Nanobody against the DUF7662 domain-containing protein from Sphingobium lactosutens: which side chains suit this site?

Target sequence, the DUF7662 domain-containing protein: MRGTEKIMAGKYEALREHLKNCKFAEFELTFAKIEMIIGGPLPKSAYTPQFWANTSDLTQPQRKAIAASGFESFLISGSKKVKFKRL
Starting nanobody (VHH) sequence: QVQLVESGGGSVQPGGSLRLSCVVSGYTISRLTIGWFRQVPGKGLEWVSGINYLDRGAYYADSVKGRFTISQDNAKNTVYLQMNSLKPEDTAMYYCAAYSFYTPGGEGKDYWGKGTQVTVSS

Modelled complex:
Amino acid sequence: MRGTEKIMAGKYEALREHLKNCKFAEFELTFAKIEMIIGGPLPKSAYTPQFWANTSDLTQPQRKAIAASGFESFLISGSKKVKFKRL
Amino acid sequence: QVQLVESGGGSVQPGGSLRLSCVVSGYTISRLTIGWFRQVPGKGLEWVSGINYLDRGAYYADSVKGRFTISQDNAKNTVYLQMNSLKPEDTAMYYCAAYSFYTPGGEGKDYWGKGTQVTVSS
Repeated sequence: MRGTEKIMAGKYEALREHLKNCKFAEFELTFAKIEMIIGGPLPKSAYTPQFWANTSDLTQPQRKAIAASGFESFLISGSKKVKFKRL
Repeated sequence: QVQLVESGGGSVQPGGSLRLSCVVSGYTISRLTIGWFRQVPGKGLEWVSGINYLDRGAYYADSVKGRFTISQDNAKNTVYLQMNSLKPEDTAMYYCAAYSFYTPGGEGKDYWGKGTQVTVSS
């Protein structure tokens, strides 16, 4: 289990790396693009606004990665896209 | 110029096996997140399997876990997808796709192959 948990946490580190290197203050990424960046699947919960919302539980690895990169995120309703804004 | 070329697709009966290859030129695969997407006509693009560049971990969609194995050969700059216990629902165009984090301008760059068809039917 610990190896599996480490592997899962590691995939969102790739998202953090992408966001850290981004020079734009505001942009969108599709779910497919995010999966390409992390090399792993987004869970079904990624289809809910709560998965991406900054006001949610920061123990979640995707939220930690996004917050650590200096961004907030918002699900774009009905479009399988996520908006990112630099804080 | 970066190119990704898939091969190994074809027709097979249910329960059969195929091995897809993705040969990469113009970039070293060890510096890429790289893997496979698939698409059935009229449906959206589905992520299948990938190797995360940072943790070097292999990941799989739930629908293929235990049946598919992704691997790489750095000497040949090639990524493989071994597909066992194939089912009709695995029928799709399979695309090799990669992501590079090395762009000084911020956002990384994605690369796509042209795809290889896999057909599973009795």

Nanobody residues are counted straight along the chain shown, not by an antibody numbering scheme. Structures and outcomes here are all computed: a structure prediction model judged each change in binding, and nothing was tested at the bench.

The site on the target combines helix surface with a loop. The helical part includes G10, K11, E13, A14, E17, H18, K33, M36 and I37, and the loop part includes C22, K23, F24, G39, G40 and P41. It is therefore a mixed surface: greasy patches at A14, M36 and I37, acids at E13 and E17, and bases at K11 and K33.

In the starting model, the nanobody's CDR2 lies over G10 to A14 and the G39/G40 loop. L54 packs against E13 and A14, D55 against G10, and Y59 against K11, G39 and G40, while the N52 side chain hydrogen-bonds to the backbone of I38. In CDR3, Y99 hydrogen-bonds to H18, F101 packs against A14, E17, H18 and I37, E107 sits by C22 and F24, and D110 forms a salt bridge with K33. T33 in CDR1 hydrogen-bonds to the backbone of I37. Framework residues F37, W47 and W112 add packing around M36 and the loop.

Each trial below modifies the parent, meaning the best design so far.

Trial 1. The substitutions are G50P/F101Y/G106P. In the parent, G50 only grazes the target's G39, F101 packs against A14, E17, H18 and I37, and G106 lies lightly near N21, C22 and K23. The triple is far inferior by the score, so the parent stays. The model no longer places these residues reliably, so there are no new contacts to interpret. Proline restricts the backbone and tyrosine adds a hydroxyl to a largely greasy contact, but the trial cannot say which change matters.

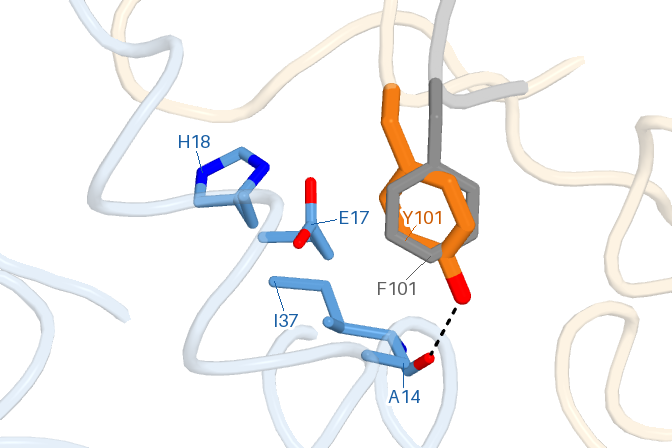
F101Y in close-up, with the old side chain in gray, the new one in orange and target residues A14, E17, H18 and I37 in blue. The close-ups each come from a single predicted structure, whose polar contacts are dashed; the text counts only contacts that most of the models share.

Trial 2. Here the substitutions are G50A/Y59L. G50 again has only a marginal contact with G39, while Y59 packs against K11, G39 and G40. The pair is expected to reduce affinity, and the parent is kept. A50 now packs on G39, but L59 reaches only I7. Elsewhere, T33 loses its hydrogen bond to the backbone of I37 and D55 loses its packing on G10. Leucine is smaller than tyrosine and has no polar group, which may be part of the problem, though the two changes are not separated.

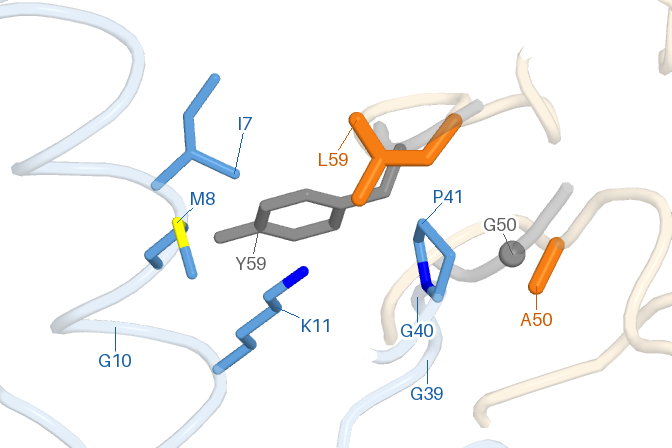
G50A and Y59L in close-up, with target residues I7, M8, G10, K11, G39, G40 and P41.

Trial 3. A single substitution, Y59R, revisits the CDR2 position whose tyrosine packs against K11, G39 and G40. It is predicted to improve binding, and R59 is carried forward in the new parent. The arginine side chain hydrogen-bonds to the backbone of I7 and packs on K11, G40 and P41. N52 also gains a hydrogen bond to the backbone of G10. A likely reason is that arginine is long and polar enough to add a hydrogen bond while still covering the loop. Its positive charge lies near K11, yet that does not outweigh the gain in the model.

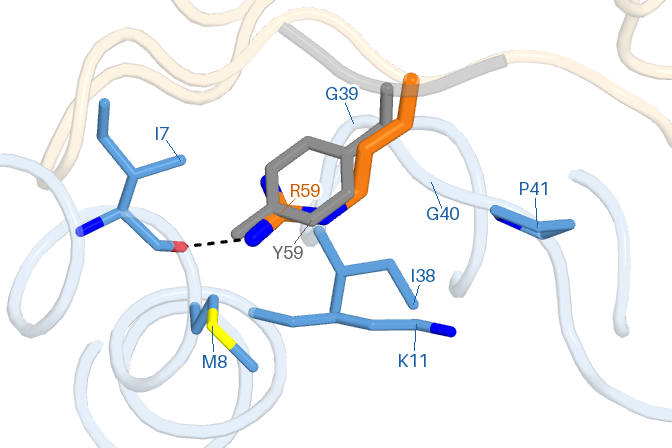
Y59R in close-up, with target residues I7, M8, K11, I38, G39, G40 and P41.

Trial 4. The next substitutions are D55N/G57A, both in CDR2. D55 packs on the target's G10, and G57 has no steady contact with the target. The pair is inferior by the score, leaving the parent unchanged. N55 now only skims G10, A57 still touches nothing steadily, and N52 loses its hydrogen bond to the backbone of G10. Asparagine is close to aspartate in size but lacks its negative charge, so the lost charge may matter here. The accompanying G57A keeps that from being a clean conclusion.

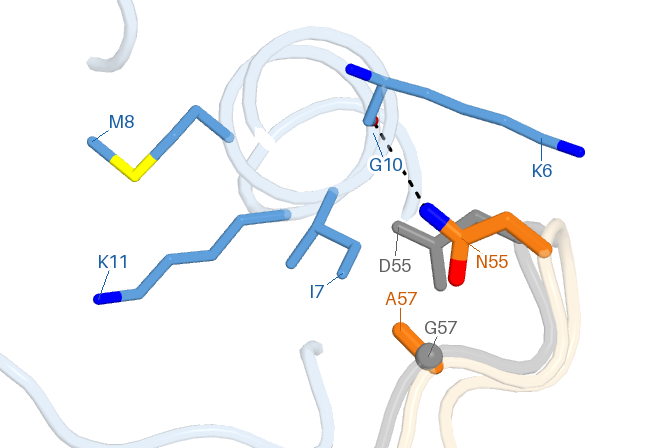
D55N and G57A in close-up, with target residues K6, I7, M8, G10 and K11.

Trial 5. G57T is tried alone, at the position that has no steady contact with the target. Predicted binding is essentially unchanged, and the parent stays. T57 makes no steady contact either, so the flat result is unsurprising. N52 again loses its hydrogen bond to the backbone of G10, which suggests that this bond by itself carries little weight in the prediction.

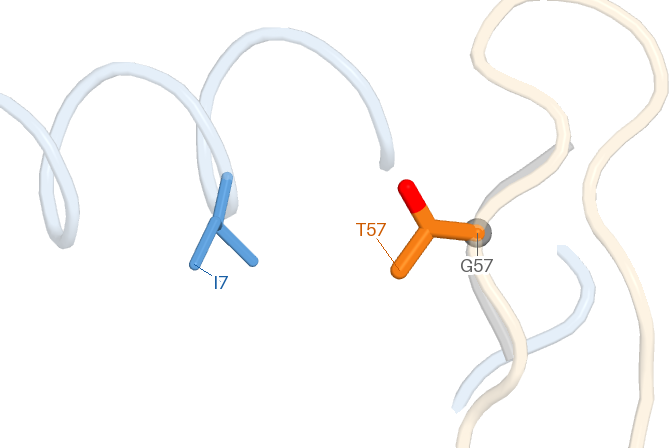
G57T in close-up, with target residue I7.

Trial 6. The substitutions are L54T/D55V, side by side in CDR2. L54 packs against E13 and A14, and D55 against G10. Together they are predicted to impair binding severely, so the parent is retained. T54 merely brushes I7 and V55 merely brushes M8. The damage spreads, as R59 loses both its hydrogen bond to the backbone of I7 and its packing on K11. Threonine is smaller and more polar than leucine, a plausible reason for losing the greasy contact with A14, but the share owed to each substitution is unknown.

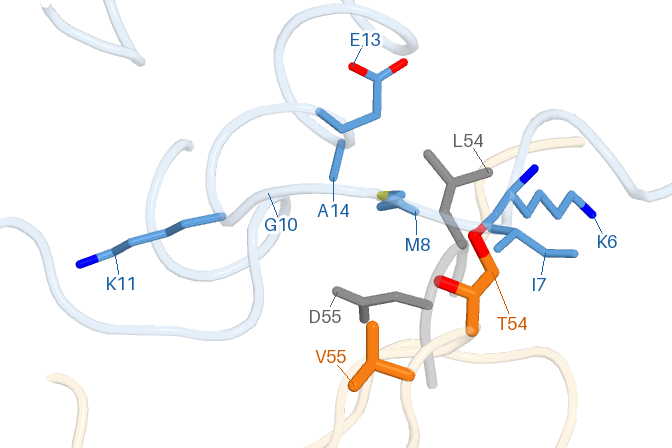
L54T and D55V in close-up, with target residues K6, I7, M8, G10, K11, E13 and A14.

Trial 7. T33R changes CDR1, where the parent's threonine sits lightly beside M36, I37, I38 and G39. By the score this single substitution is far inferior, and T33 remains. R33 actually gains contacts of its own: it packs on M36 and I37 and hydrogen-bonds to the backbone of I37. Its neighbors pay for it, with N52 and R59 each losing a backbone hydrogen bond and D55 losing G10. The probable reason is size, since a long side chain here seems to disturb the fit of CDR2.

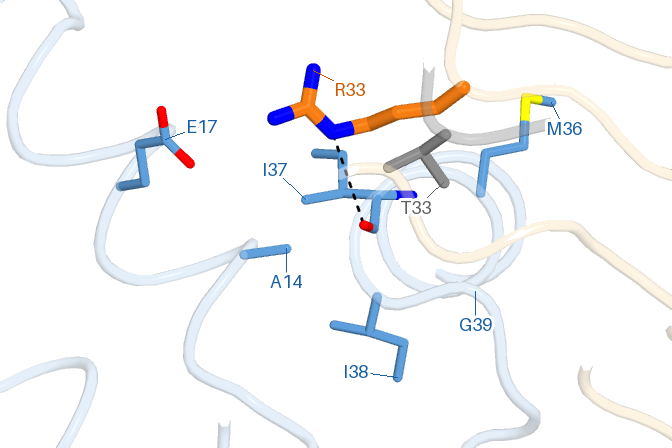
T33R in close-up, with target residues A14, E17, M36, I37, I38 and G39.

Trial 8. F101N/D110S changes two CDR3 positions. F101 packs against A14, E17, H18 and I37, while D110 forms a salt bridge with K33 and packs on M36. The pair is expected to enhance affinity, so N101 and S110 join R59 in the new parent. N101 hydrogen-bonds to N21, and S110 hydrogen-bonds to K33 while still packing on M36. Y53 gains packing on A14, but Y102 loses a hydrogen bond to E17. On paper, a large greasy contact and a salt bridge have been given up, so the contacts do not clearly explain the gain, nor show which substitution brings it.

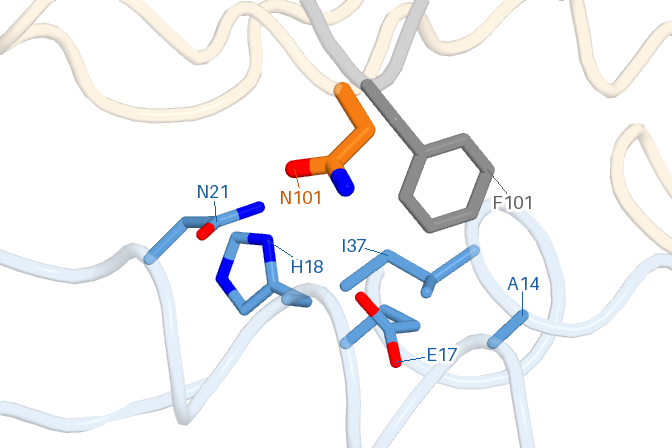
F101N in close-up, with target residues A14, E17, H18, N21 and I37.

Trial 9. Three substitutions come together, R59L/Y99L/T103Y. R59 packs on K11 and G40, Y99 hydrogen-bonds to H18 and packs on H18, K33, M36 and I37, and T103 has no steady target contact. The combination is predicted to impair binding badly, and the parent stands. None of the three new side chains has a dependable position in the model. Leucine cannot replace the hydrogen bond from Y99 or the polar end of R59, which may contribute, but the trial does not divide the blame.

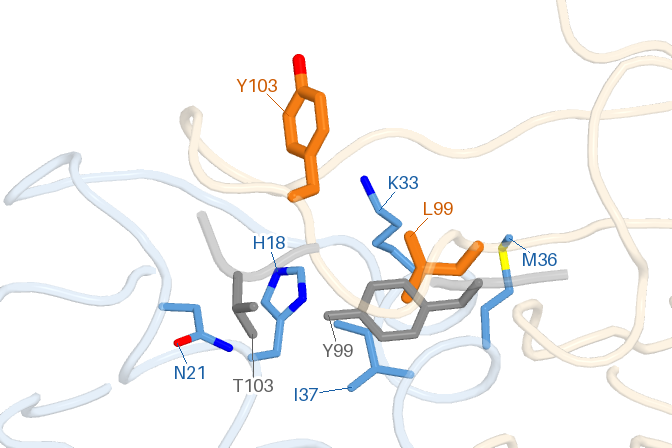
Y99L and T103Y in close-up, with target residues H18, N21, K33, M36 and I37.

Trial 10. The substitutions are L54F/Y99H/N101F, the last restoring the starting residue at 101. Beforehand, L54 packs on E13 and A14, Y99 hydrogen-bonds to H18 and packs around it, and N101 hydrogen-bonds to N21. The triple is superior by the score, and all three changes enter the parent. F54 extends its packing to E17. H99 keeps the hydrogen bond to H18 and the packing on M36 and I37, though it gives up K33. F101 recovers A14, E17, H18 and I37, and its backbone hydrogen-bonds to N21. Y102 also regains its hydrogen bond to E17. Broader aromatic packing is a reasonable explanation, with the credit shared among the three.

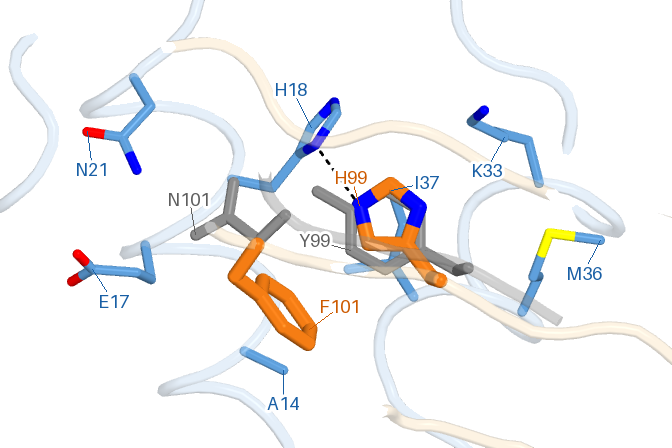
Y99H and N101F in close-up, with target residues A14, E17, H18, N21, K33, M36 and I37.

Trial 11. S110D restores the starting aspartate at a position where serine hydrogen-bonds to K33 and packs on M36. It makes no real difference to predicted affinity, so S110 stays. D110 forms its salt bridge with K33 and packs on both K33 and M36. Either a hydrogen bond or an opposite charge appears to satisfy this lysine.

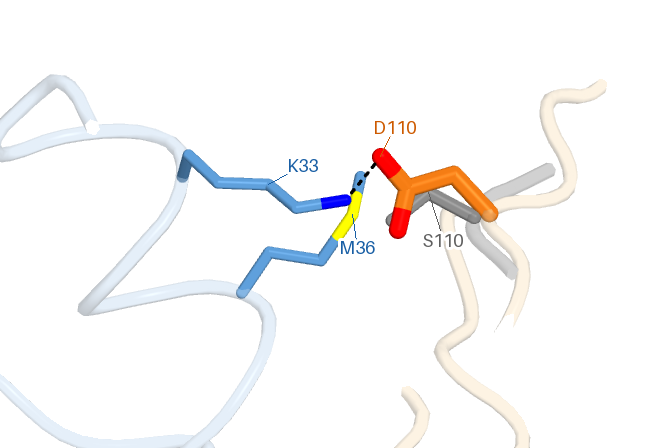
S110D in close-up, with target residues K33 and M36.

Trial 12. I51Q/H99M/Y102K spans CDR2 and CDR3. I51 just touches G39, H99 hydrogen-bonds to H18 and packs on M36 and I37, and Y102 hydrogen-bonds to E17 and packs on it. The triple is expected to reduce affinity greatly, and the parent is untouched. Q51 touches G39 as lightly as before. M99 packs on K33, M36 and I37 but has no hydrogen bond to H18, and K102 leaves E17 for a glancing contact with N21. T33 loses its hydrogen bond to the backbone of I37 as well. The loss of polar contacts at H18 and E17 may explain part of the fall, without showing which substitution dominates.

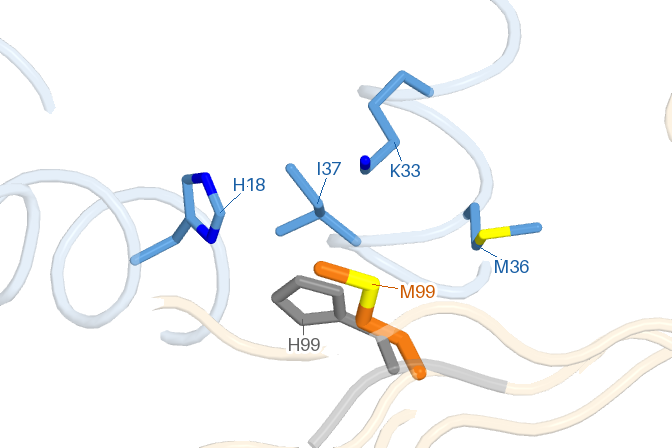
H99M in close-up, with target residues H18, K33, M36 and I37.

Trial 13. G50L/F54Y/Y102K is next. G50 barely meets G39, F54 packs on E13, A14 and E17, and Y102 hydrogen-bonds to E17 and packs on it. By the score the result is far inferior, and the parent continues. L50 packs on G39, Y54 keeps only A14, and K102 has no steady contact. T33 and N52 each lose a hydrogen bond to the target's backbone, and W47 loses G39. The bulk of L50 may push CDR2 out of place, but the other two changes could be equally responsible.

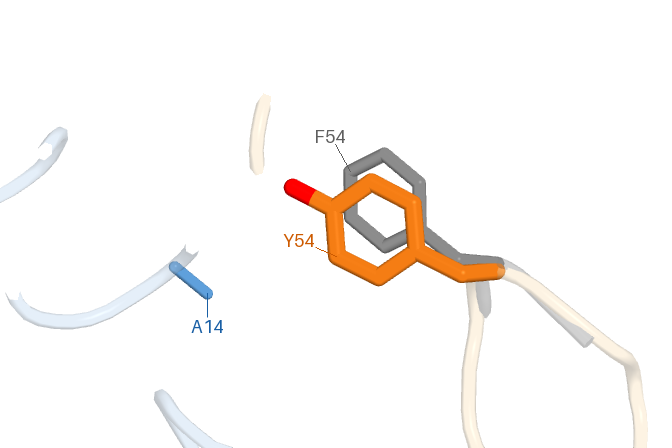
F54Y in close-up beside target residue A14, with the old binder laid onto the new pose.

Trial 14. F54M/Y102I replaces two aromatic residues: F54, which packs on E13, A14 and E17, and Y102, which hydrogen-bonds to E17 and packs on it. Predicted binding holds level, and the parent is kept. M54 still packs on E13 and A14, while I102 only grazes N21. Methionine is also large and greasy, which probably preserves the main contact at 54. The link from Y102 to E17 looks dispensable, at least in this pairing.

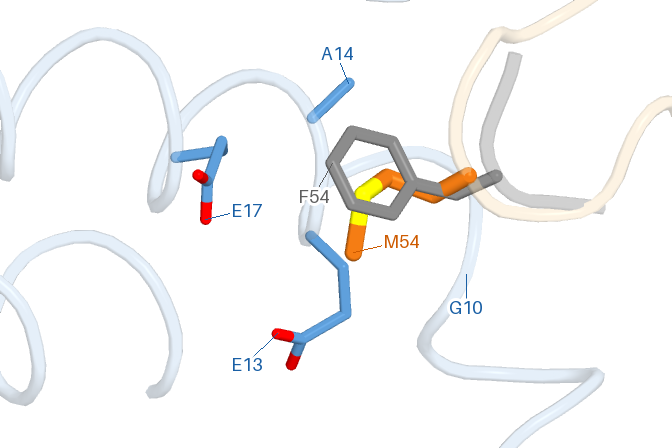
F54M in close-up, with target residues G10, E13, A14 and E17.

Trial 15. S110K returns to the serine that hydrogen-bonds to K33 and packs on M36. It is predicted to impair binding, so serine remains. K110 packs on K33, M36 and I37, which is more packing than before, but the hydrogen bond to K33 is gone. E107 also loses its hydrogen bond to the backbone of K23. The likely reason is charge: two lysines side by side repel each other.

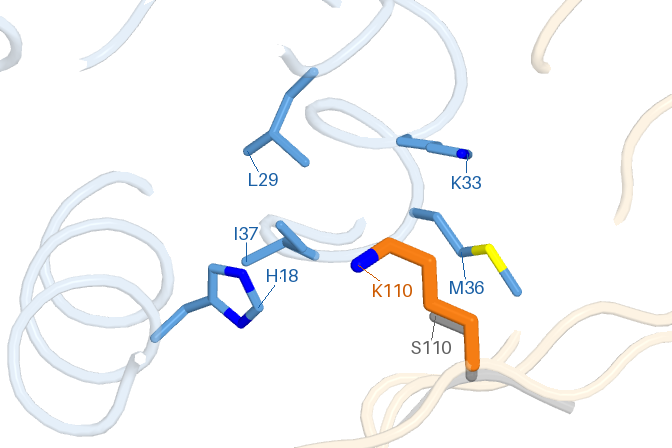
S110K in close-up, with target residues H18, L29, K33, M36 and I37.

Trial 16. F54W enlarges the aromatic side chain that packs on E13, A14 and E17. The score barely separates it from the parent, which stays. W54 packs on the same three residues, and R59 loses its contact with P41. A larger aromatic group seems tolerated here but adds no new partner.

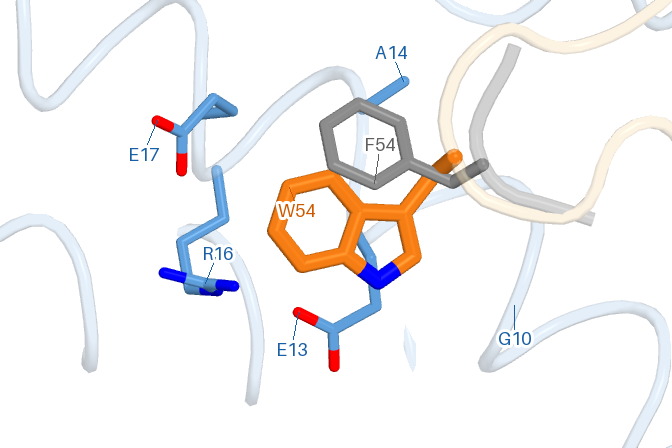
F54W in close-up, with target residues G10, E13, A14, R16 and E17.

Trial 17. G50T tests the glycine beside G39 by itself. It is inferior by the score, and G50 is kept. T50 packs on G39, yet T33 and N52 each lose a hydrogen bond to the target's backbone, and W47 loses E35. Any side chain takes up room that glycine leaves free, so crowding is the likely cause.

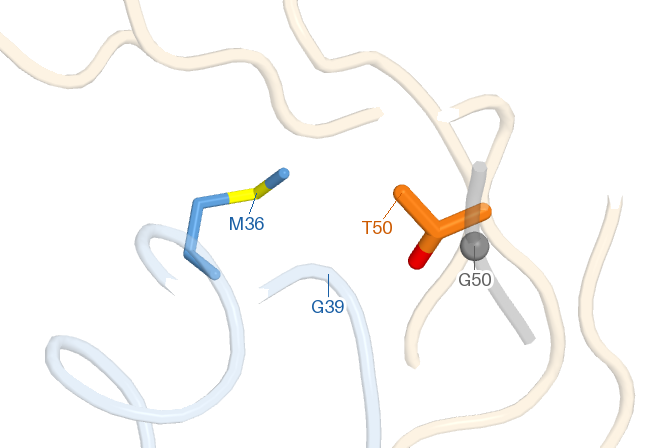
G50T in close-up, with target residues M36 and G39.

Trial 18. E107I/S110W changes two CDR3 positions. E107 packs on C22 and K23 and hydrogen-bonds to the backbone of K23, while S110 hydrogen-bonds to K33 and packs on M36. Predicted affinity is about equal, and the parent stands. I107 packs only on F24. W110 spreads over H18, L29, K33, M36 and I37 and hydrogen-bonds to the backbone of K33. D55 loses G10, and N52 loses contacts too. Broad packing by tryptophan may offset those losses.

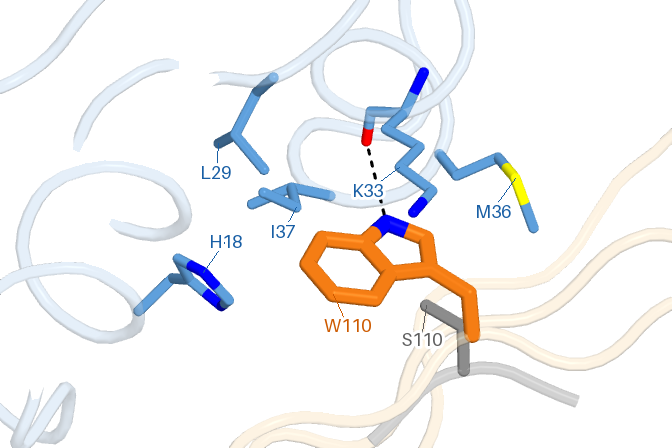
S110W in close-up, with target residues H18, L29, K33, M36 and I37.

The best design overall is the parent set in trial 10. It differs from the start by L54F, Y59R, Y99H and D110S, and its predicted binding is far better than the starting design's.

Final nanobody sequence: QVQLVESGGGSVQPGGSLRLSCVVSGYTISRLTIGWFRQVPGKGLEWVSGINYFDRGARYADSVKGRFTISQDNAKNTVYLQMNSLKPEDTAMYYCAAHSFYTPGGEGKSYWGKGTQVTVSS

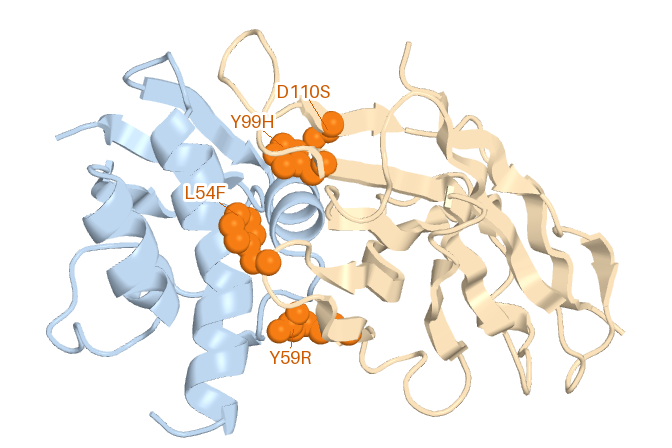
The whole final complex, with the target in pale blue, the binder in pale orange and the side chains that differ from the start as orange spheres.

What does this target want from a binder? The predictions favor a CDR2 that lies close to G10–A14 and the G39–P41 loop. Position 50 is best left as glycine: proline, alanine, leucine and threonine all appear in losing trials, and threonine loses alone. Position 54 wants a large greasy side chain against A14, E13 and E17. Phenylalanine and tryptophan score alike, and methionine holds level alongside Y102I, whereas threonine and tyrosine appear only in losing combinations. Keep D55 near G10, since both replacements lose, though never alone. At 59, arginine beats tyrosine in a clean comparison, and leucine appears in two losing combinations. Position 57 matters little, as threonine there changes nothing.

In CDR1, keep T33 small, because arginine is strongly disfavored even with more contacts of its own. In CDR3, position 99 seems to want an aromatic residue that can hydrogen-bond to H18. Tyrosine and histidine both appear in improving designs, while leucine and methionine appear in heavily losing ones, always with other changes. F101 suits the pocket of A14, H18 and I37, though asparagine was also part of an improvement. At 110, facing K33, serine and aspartate are equivalent, tryptophan is tolerated alongside E107I, and lysine should be avoided. Lysine at 102 is suspect after two large losses, but isoleucine there holds level beside F54M, so contact with E17 may not be essential.

F37, W47 and W112 pack on the target from the framework and were never varied, so their importance is only suggested by their contacts. The broader lesson is that a new contact helps only if its neighbors keep theirs: G50T and T33R both gain packing locally and still lose in the predictions.